Substitutions in a minibinder against UPF0149 protein NT01EI_3357

This site poses a mixed chemical problem: its largely helical surface sets greasy leucine and methionine side chains beside amides and charged groups. A binder has to cover the former while giving the latter suitable partners or access to water. The target is the bacterial UPF0149 protein NT01EI_3357, and the binder is a 66-residue minibinder that meets it with helices 1 and 3. All structures and binding effects here are computed, not measured.

Target sequence: MSTENSPTDYATLTQVLQQQGVALTAAEMHGLLSGLLCGGNRDDSWLTLVHDLTNEGMAFSQHLSQPLQVLYGQTRSALEGGEFAFQLLLPGEDDASVFARADALAGWVNHFLLGLGMMQTKLGQVKGDVGESIDDLRNIAQLGYDEDEDQETLAHSLEEVAEYVRMAAMLCHGEFSCSGGPASDTPRLH

Starting binder: PAALPAILRFLRDVWGVEKPFDPDEDEFTEEDYEEVRRALERLRGRQPPRSLATFERVVEEWRRSR

The two are predicted to dock like this:
Amino acid sequence: MSTENSPTDYATLTQVLQQQGVALTAAEMHGLLSGLLCGGNRDDSWLTLVHDLTNEGMAFSQHLSQPLQVLYGQTRSALEGGEFAFQLLLPGEDDASVFARADALAGWVNHFLLGLGMMQTKLGQVKGDVGESIDDLRNIAQLGYDEDEDQETLAHSLEEVAEYVRMAAMLCHGEFSCSGGPASDTPRLH
Amino acid sequence: PAALPAILRFLRDVWGVEKPFDPDEDEFTEEDYEEVRRALERLRGRQPPRSLATFERVVEEWRRSR
Repeated sequence: MSTENSPTDYATLTQVLQQQGVALTAAEMHGLLSGLLCGGNRDDSWLTLVHDLTNEGMAFSQHLSQPLQVLYGQTRSALEGGEFAFQLLLPGEDDASVFARADALAGWVNHFLLGLGMMQTKLGQVKGDVGESIDDLRNIAQLGYDEDEDQETLAHSLEEVAEYVRMAAMLCHGEFSCSGGPASDTPRLH
Repeated sequence: PAALPAILRFLRDVWGVEKPFDPDEDEFTEEDYEEVRRALERLRGRQPPRSLATFERVVEEWRRSR
């Protein structure tokens, strides 16, 4: 009961992924799942898509599939919840260097865009605030950092970028998952 | 597999790979494969290594399955 409702632990999920031979980190997996959800996934097809991408189409063992189903459900609920419910799954300040955290954020964003594009095949044509957010995410996915950079400066920038990514993901979710049916595809009287 | 078209769109739309073929058109020449491989190599220094290795595996498996 409490385990199913507990926040997914980054280190625990990363360890399970490694033990099962899956080449994604917890951040990359959460980014992928978030992208699928924000792109409009509403059924159980997400796990088949993840199997195809990460496991040659073969199903995971229960040791990985159960934590992923929990994470997917938690992420969906958070995206449907209030403005502060959705959080990125990233290694904490106490668990990883700022460089490792920057790498994790980049991995999260790259996999978010991958998952979003699995559901939304014309991302380059999205307009308005959502399109601008996707453009910004594309730029963030490609950002590098200089290892000689001051670590306090990088840590501050990382926090700001992570918050932007969180907000951009929720904006995408509102556009592709919470909007009504595709009004542009529905015939209308003039 | 379903993953391959998504990876190719991702390389096009996010990483700026401008390849001439449409991944949904079914003609995948050796030249197209080499273009995708060169793109993945160019991204190596800009992409988390574990993520890139996954993409490389999917593309290589597709090549073998043809």

Each design is made from, and compared with, the best one so far, called the parent sequence. Target residues are always labelled as such; all others belong to the binder.

1. Q: Should I expect V14A with W15F to leave binding intact, or change it? A: Change it, much for the worse, by prediction. In the parent's helix 1, V14 rests against target L113 and R138, while W15 hydrogen-bonds to target N110. The variant cannot be placed reliably. Alanine covers less surface and phenylalanine lacks the ring NH, so either loss could matter.

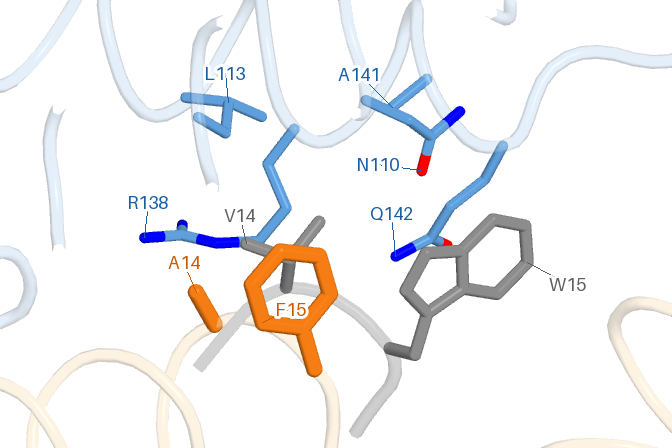
V14A and W15F overlaid on the parent pose near target N110, L113, R138 and Q142, with old side chains gray, new ones orange and target residues blue. Only one of the repeated predictions is pictured each time, with dashes for its possible hydrogen bonds; some don't hold up in repeat predictions, and the text doesn't count them.

2. Q: Do I7R and R9H push affinity up or down? A: Predicted affinity goes sharply down. In helix 1, I7 lies against target L53 and L114, and R9 hydrogen-bonds to the backbone of target G117. No dependable binding mode emerges for the variant. Putting a charge among leucines is a plausible cause, though the substitutions are not separated.

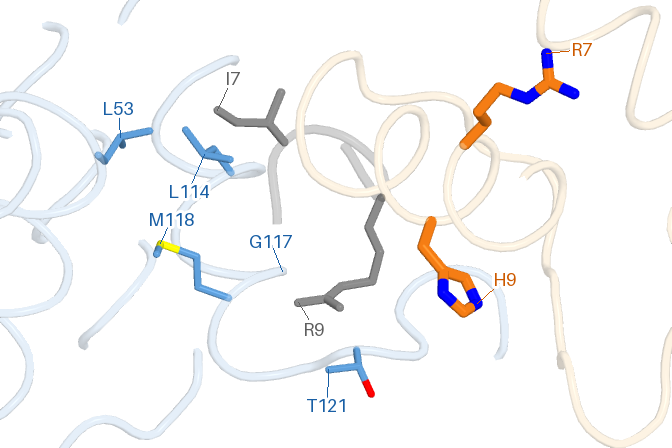
I7R and R9H overlaid on the parent pose, with target L53, L114, G117 and T121.

3. Q: How do I7F and R46A affect recognition of the target? A: Recognition is predicted to suffer. A rigid ring may fit poorly where I7 meets target L53 and L114, and alanine cannot keep the hydrogen bond from R46, in helix 3, to target Q142. The variant's position is too uncertain to confirm either idea.

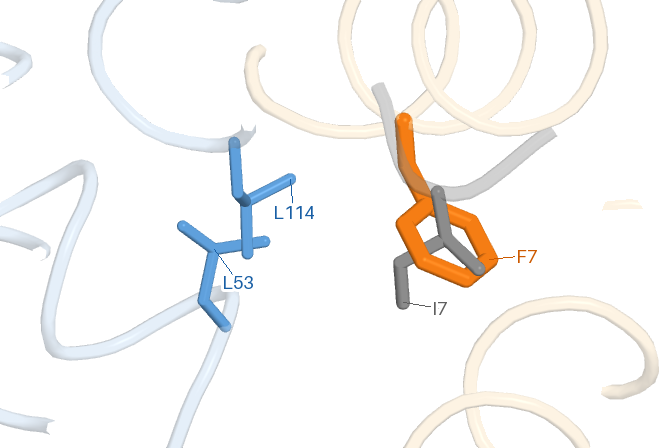
I7F beside target L53 and L114.

4. Q: Do Q47N and P48A make a better or a worse binder? A: A far better binder, as modelled. In helix 3, Q47 only grazes target N110, whereas the shorter N47 sits against it and hydrogen-bonds to the backbone of target A106 and A141. A48 gives up proline's faint contact with target D103 and A106. The binder shifts: F55 leaves target L114, R46 and R50 form salt bridges with target D103 and E28 respectively, and S51 hydrogen-bonds to target N110. This polar network probably explains the gain, with neither substitution credited alone. Both are carried forward.

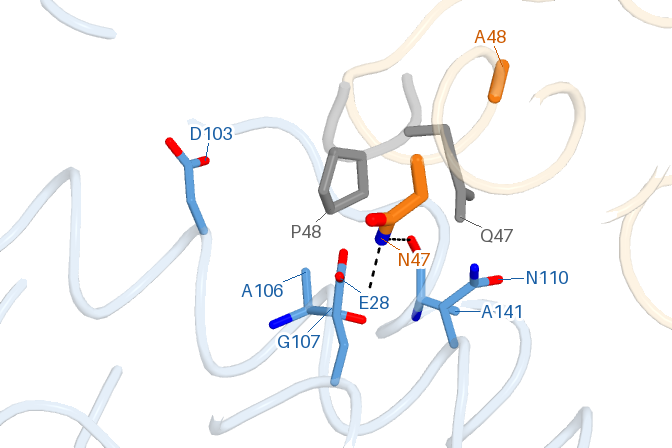
Q47N and P48A with target D103, A106, N110 and A141.

5. Q: Which binds more tightly, the V58L and E61A variant or the parent sequence? A: The parent, by a wide predicted margin. In helix 3, V58 contacts target L53, and E61 lies against target D52 and E56 despite sharing their charge. The variant finds no convincing placement. Leucine may crowd the interface, or alanine may surrender useful contact.

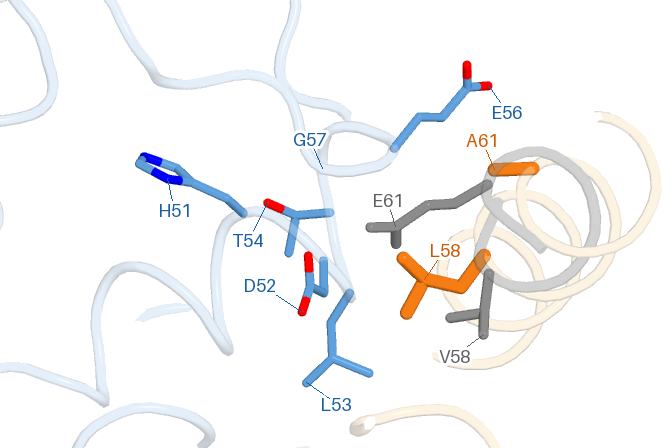
V58L and E61A overlaid on the parent pose, with target D52, L53 and E56.

6. Q: Is P20D with P49A a favourable change for binding? A: Yes, it is predicted to be favourable. Neither loop position 20 nor position 49 in helix 3 has lasting contact with the target, before or after. Elsewhere, R46 loses its salt bridge and R57 its hydrogen bond to the backbone of target L53, so the contacts do not explain the gain. Both substitutions join the parent sequence.

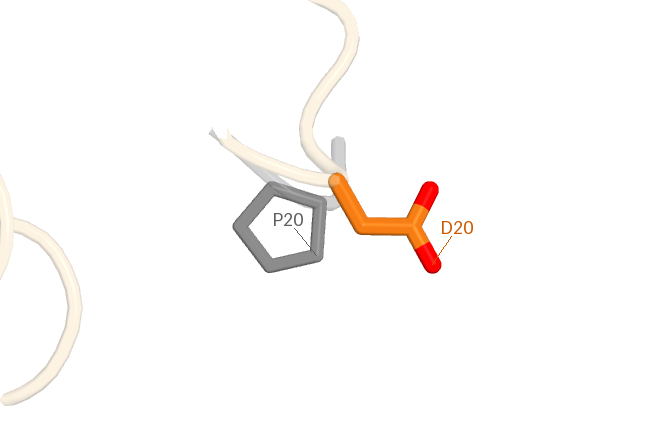
P20D, with no target residue near enough to draw.

7. Q: In this new parent, should I expect V14A with W15F to leave binding intact? A: No, predicted binding again becomes far worse. V14 still covers target L113 and R138 in the parent, and W15 still bonds to target N110. The variant has no reliable placement, suggesting that the gains elsewhere cannot replace this part of helix 1.

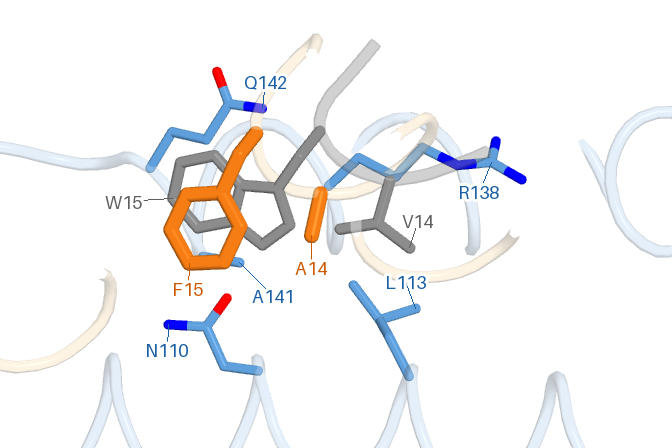
V14A and W15F with target N110, L113, R138 and Q142.

8. Q: Which way do F10N and E61R move affinity? A: Far down, according to the prediction. F10 in helix 1 spreads across target N110, L113 and L114, while E61 touches target E56. The new contacts cannot be assigned with confidence. A small polar amide is probably a poor replacement for a ring covering leucines, although this pair does not isolate it.

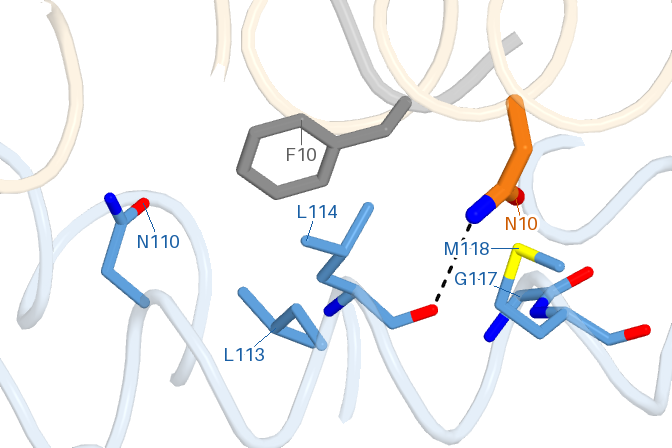
F10N with target N110, L113 and L114.

9. Q: What do I7V and F10L do to recognition? A: Modelled recognition suffers greatly. V7 scarcely reaches target L114, on which I7 rests. L10 keeps target L113 and L114 but trades target N110 for target G117. The binder shifts, V14 leaves target L113, and W15 loses its bond to target N110. Both replacements are hydrophobic, so size and shape appear to matter too.

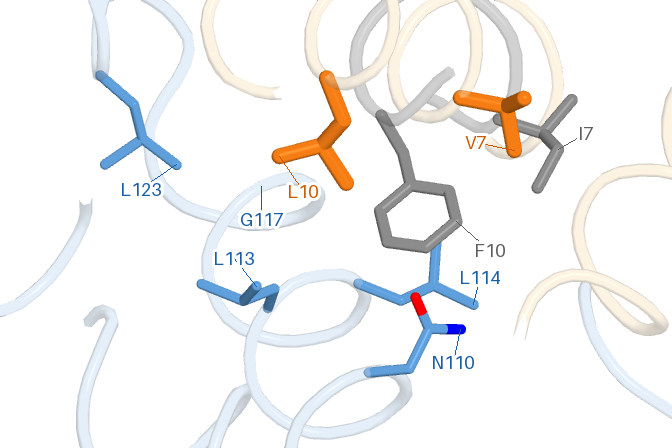
I7V and F10L with target N110, L113, L114 and G117.

10. Q: Would A6E with R12L give a better or a worse binder? A: A much worse one is predicted. In helix 1, A6 sits against target M118 and R12 just brushes target T121. No trustworthy arrangement is found for the variant. A larger, charged side chain next to methionine seems the likelier problem, but R12L may contribute.

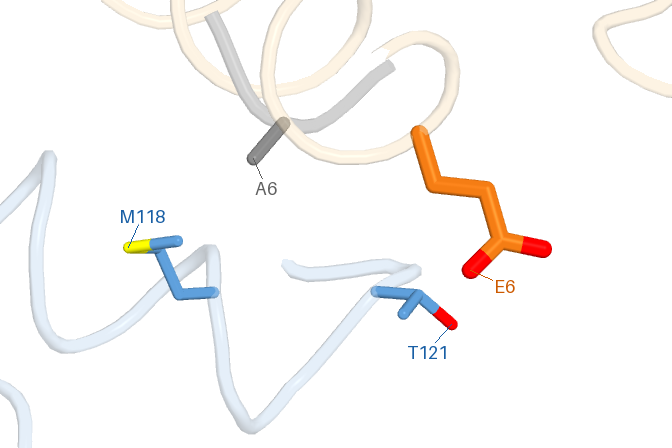
A6E overlaid on the parent pose, with target M118 and T121.

11. Q: Compare the R9A and E60V variant with the parent sequence: which binds more tightly? A: Neither; they look equivalent in the prediction. A9 loses arginine's contact with target T121, while V60 in helix 3 settles against target E56, which E60 hardly reaches. The effects may be small or may cancel. The parent stays.

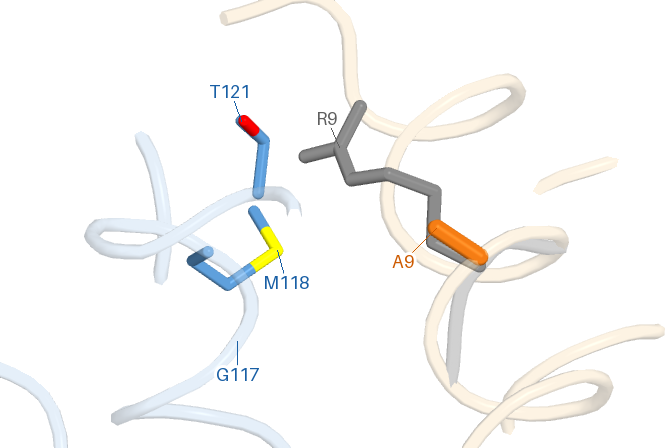
R9A with target G117, M118 and T121.

12. Q: Could you say whether N47E with E61R favours binding? A: It is predicted to be neutral. E47 replaces asparagine's hydrogen bonds with ones to target N110 and the backbone of target G107, but brings negative charge near target E28. R61 turns a like-charge encounter with target D52 into a salt bridge and bonds to the backbone of target E56. Gains and costs may balance, and neither substitution is kept.

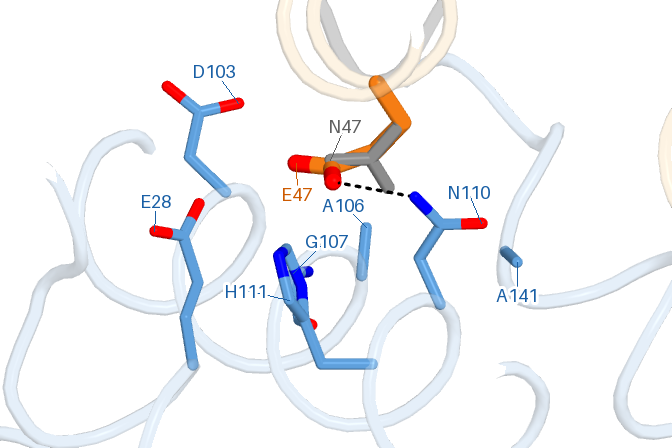
N47E with target E28, A106, G107, N110 and A141.

13. Q: Should I expect A2E with R46K to change binding? A: Expect it to stay about intact. Position 2 in helix 1 remains peripheral, skimming target M118 instead of target L49. K46 keeps arginine's contact with target D103 and adds a salt bridge, perhaps worth little if water competes for the charges. The parent is retained.

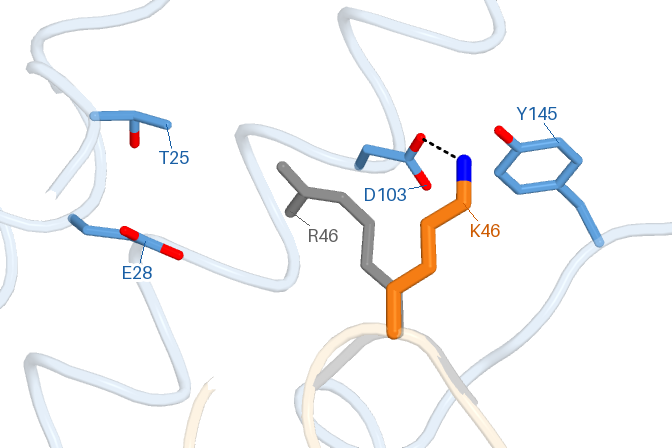
R46K with target T25, E28, D103 and Y145.

14. Q: Do W15Y and E61R push affinity up or down? A: Neither direction, the prediction suggests. Tyrosine, like tryptophan, hydrogen-bonds to target N110 and leans on target Q142, hinting that a ring with a polar group suits position 15. R61 again pairs with target D52 without a net gain. Neither is carried forward.

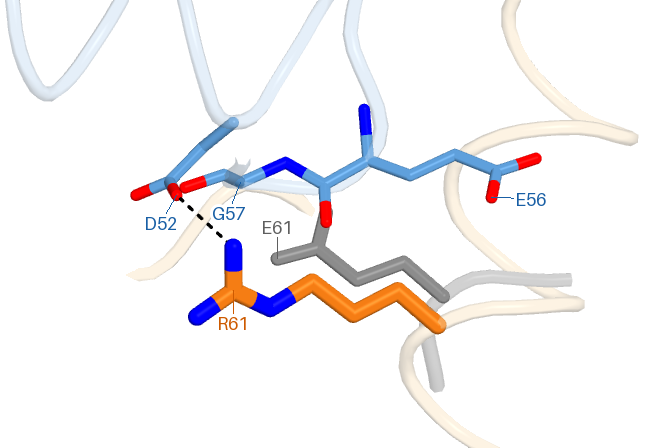
E61R with target D52, E56 and G57.

15. Q: How well is the target recognised after V14A and N47E? A: Far less well, as computed. A14 loses valine's contact with target L113 and only skims target R138 and Q142. E47 makes much the same bonds as in design 12, where it is tolerated alongside R61. That points toward the missing valine, without strictly isolating it.

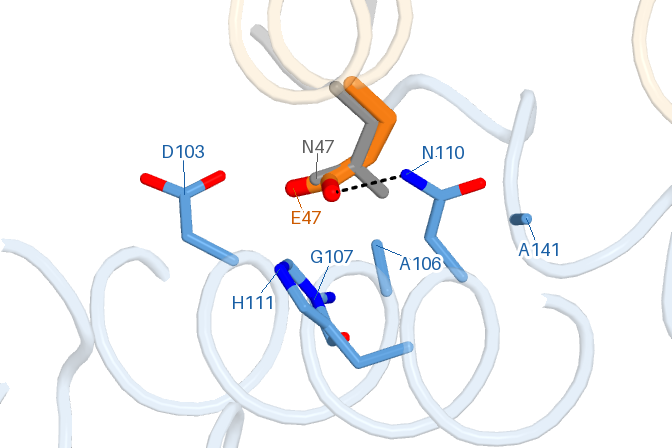
N47E with target A106, G107, N110 and A141.

16. Q: Do F10H and R57M turn this into a better or a worse binder? A: A worse binder, by prediction. H10 keeps phenylalanine's neighbours and adds a hydrogen bond to target N110. In helix 3, M57 rests on target T54 and E56 in place of several glancing arginine contacts. The contacts show no obvious cause, though a smaller, more polar ring may cover target L113 and L114 less well.

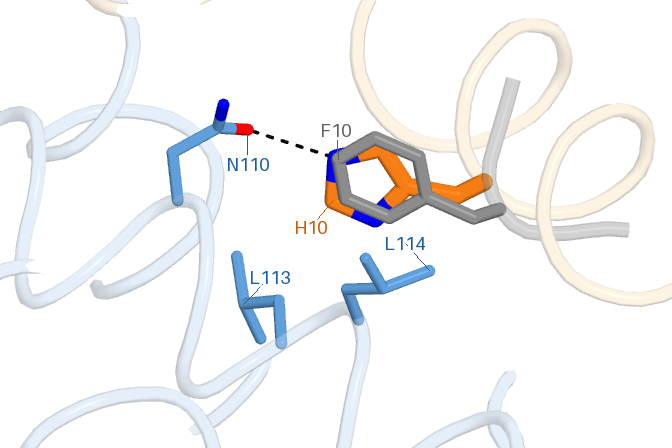
F10H with target N110, L113 and L114.

17. Q: Does the W15Y and R50D variant or the parent sequence bind more tightly? A: The parent does, in the model. Y15 preserves tryptophan's contacts, as in design 14, so suspicion falls on position 50. R50 bonds to the backbone of target A23 and forms a salt bridge with target E28. D50 gains a hydrogen bond to target H111 but faces that glutamate with a like charge.

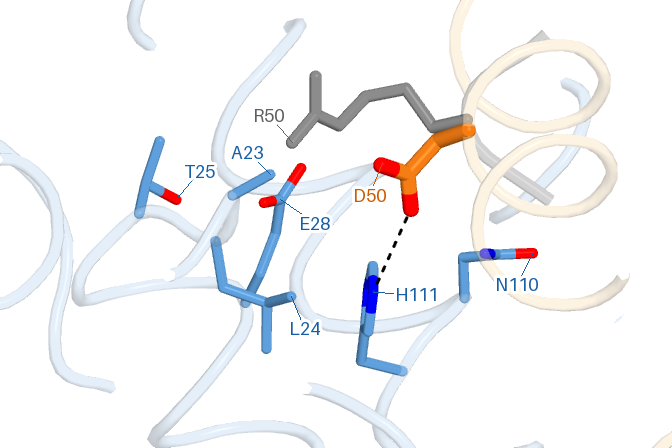
R50D with target A23, E28 and H111.

18. Q: Is D13Y with N47L favourable for binding? A: No, it is predicted to be strongly unfavourable. D13 in helix 1 bonds to target R138 through its own backbone, which tyrosine could do in principle. Leucine, however, cannot reproduce the side-chain bonds from N47 to target A106 and A141. That loss is a plausible cause, but the variant's placement is unresolved and tyrosine's bulk may also interfere.

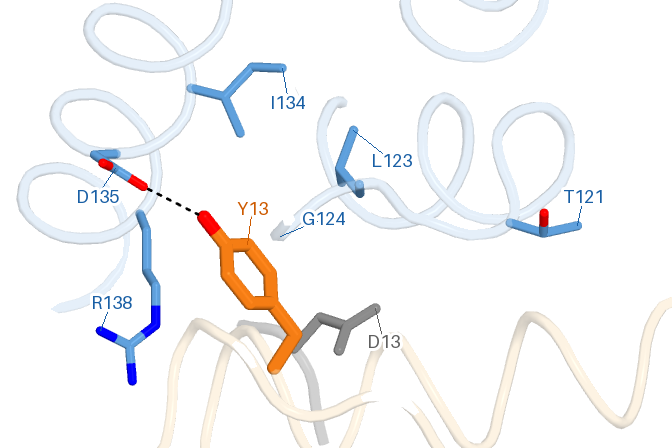
D13Y with target T121, G124, D135 and R138.

The best binder overall is design 6, which carries P20D, Q47N, P48A and P49A. It is predicted to bind far better than the start, with a confidently modelled interface.

Final binder: PAALPAILRFLRDVWGVEKDFDPDEDEFTEEDYEEVRRALERLRGRNAARSLATFERVVEEWRRSR

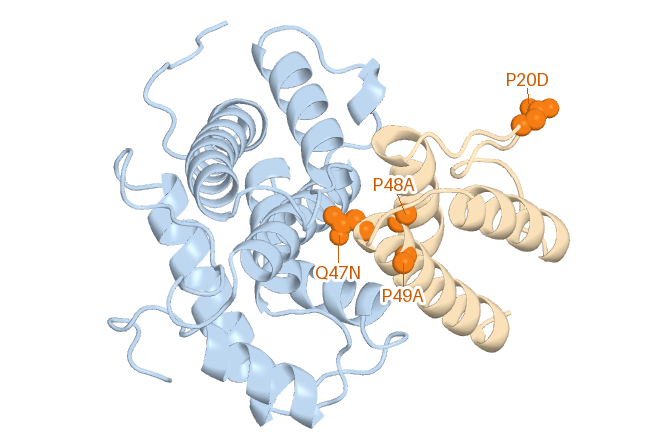
The whole final complex, with the target pale blue, the binder pale orange and side chains that differ from the start as orange spheres.

On helix 1, the predictions favour a closely fitted hydrophobic face: small A6 against target M118, I7 against target L114, aromatic F10 across target L113 and L114, and branched V14 against target L113 and R138. Position 15 appears to want a ring that can hydrogen-bond to target N110, either tryptophan or tyrosine.

On helix 3, they favour polar partners: N47 reaching the target backbone, S51 bonding to target N110 and positive R50 facing target E28, with V58 covering target L53. Alanines at 48 and 49 and aspartate at 20 accompany the gains without lasting contacts. Positions 2, 9, 46, 60 and 61 accept some substitutions, and extra salt bridges from 46 or 61 bring no evident benefit.

Because the substitutions come in pairs, these preferences are inferences. The predictions argue against charge at 6 or 7, smaller or more polar residues at 10, alanine at 14, side chains unable to hydrogen-bond at 15 or 47, and an acid at 50.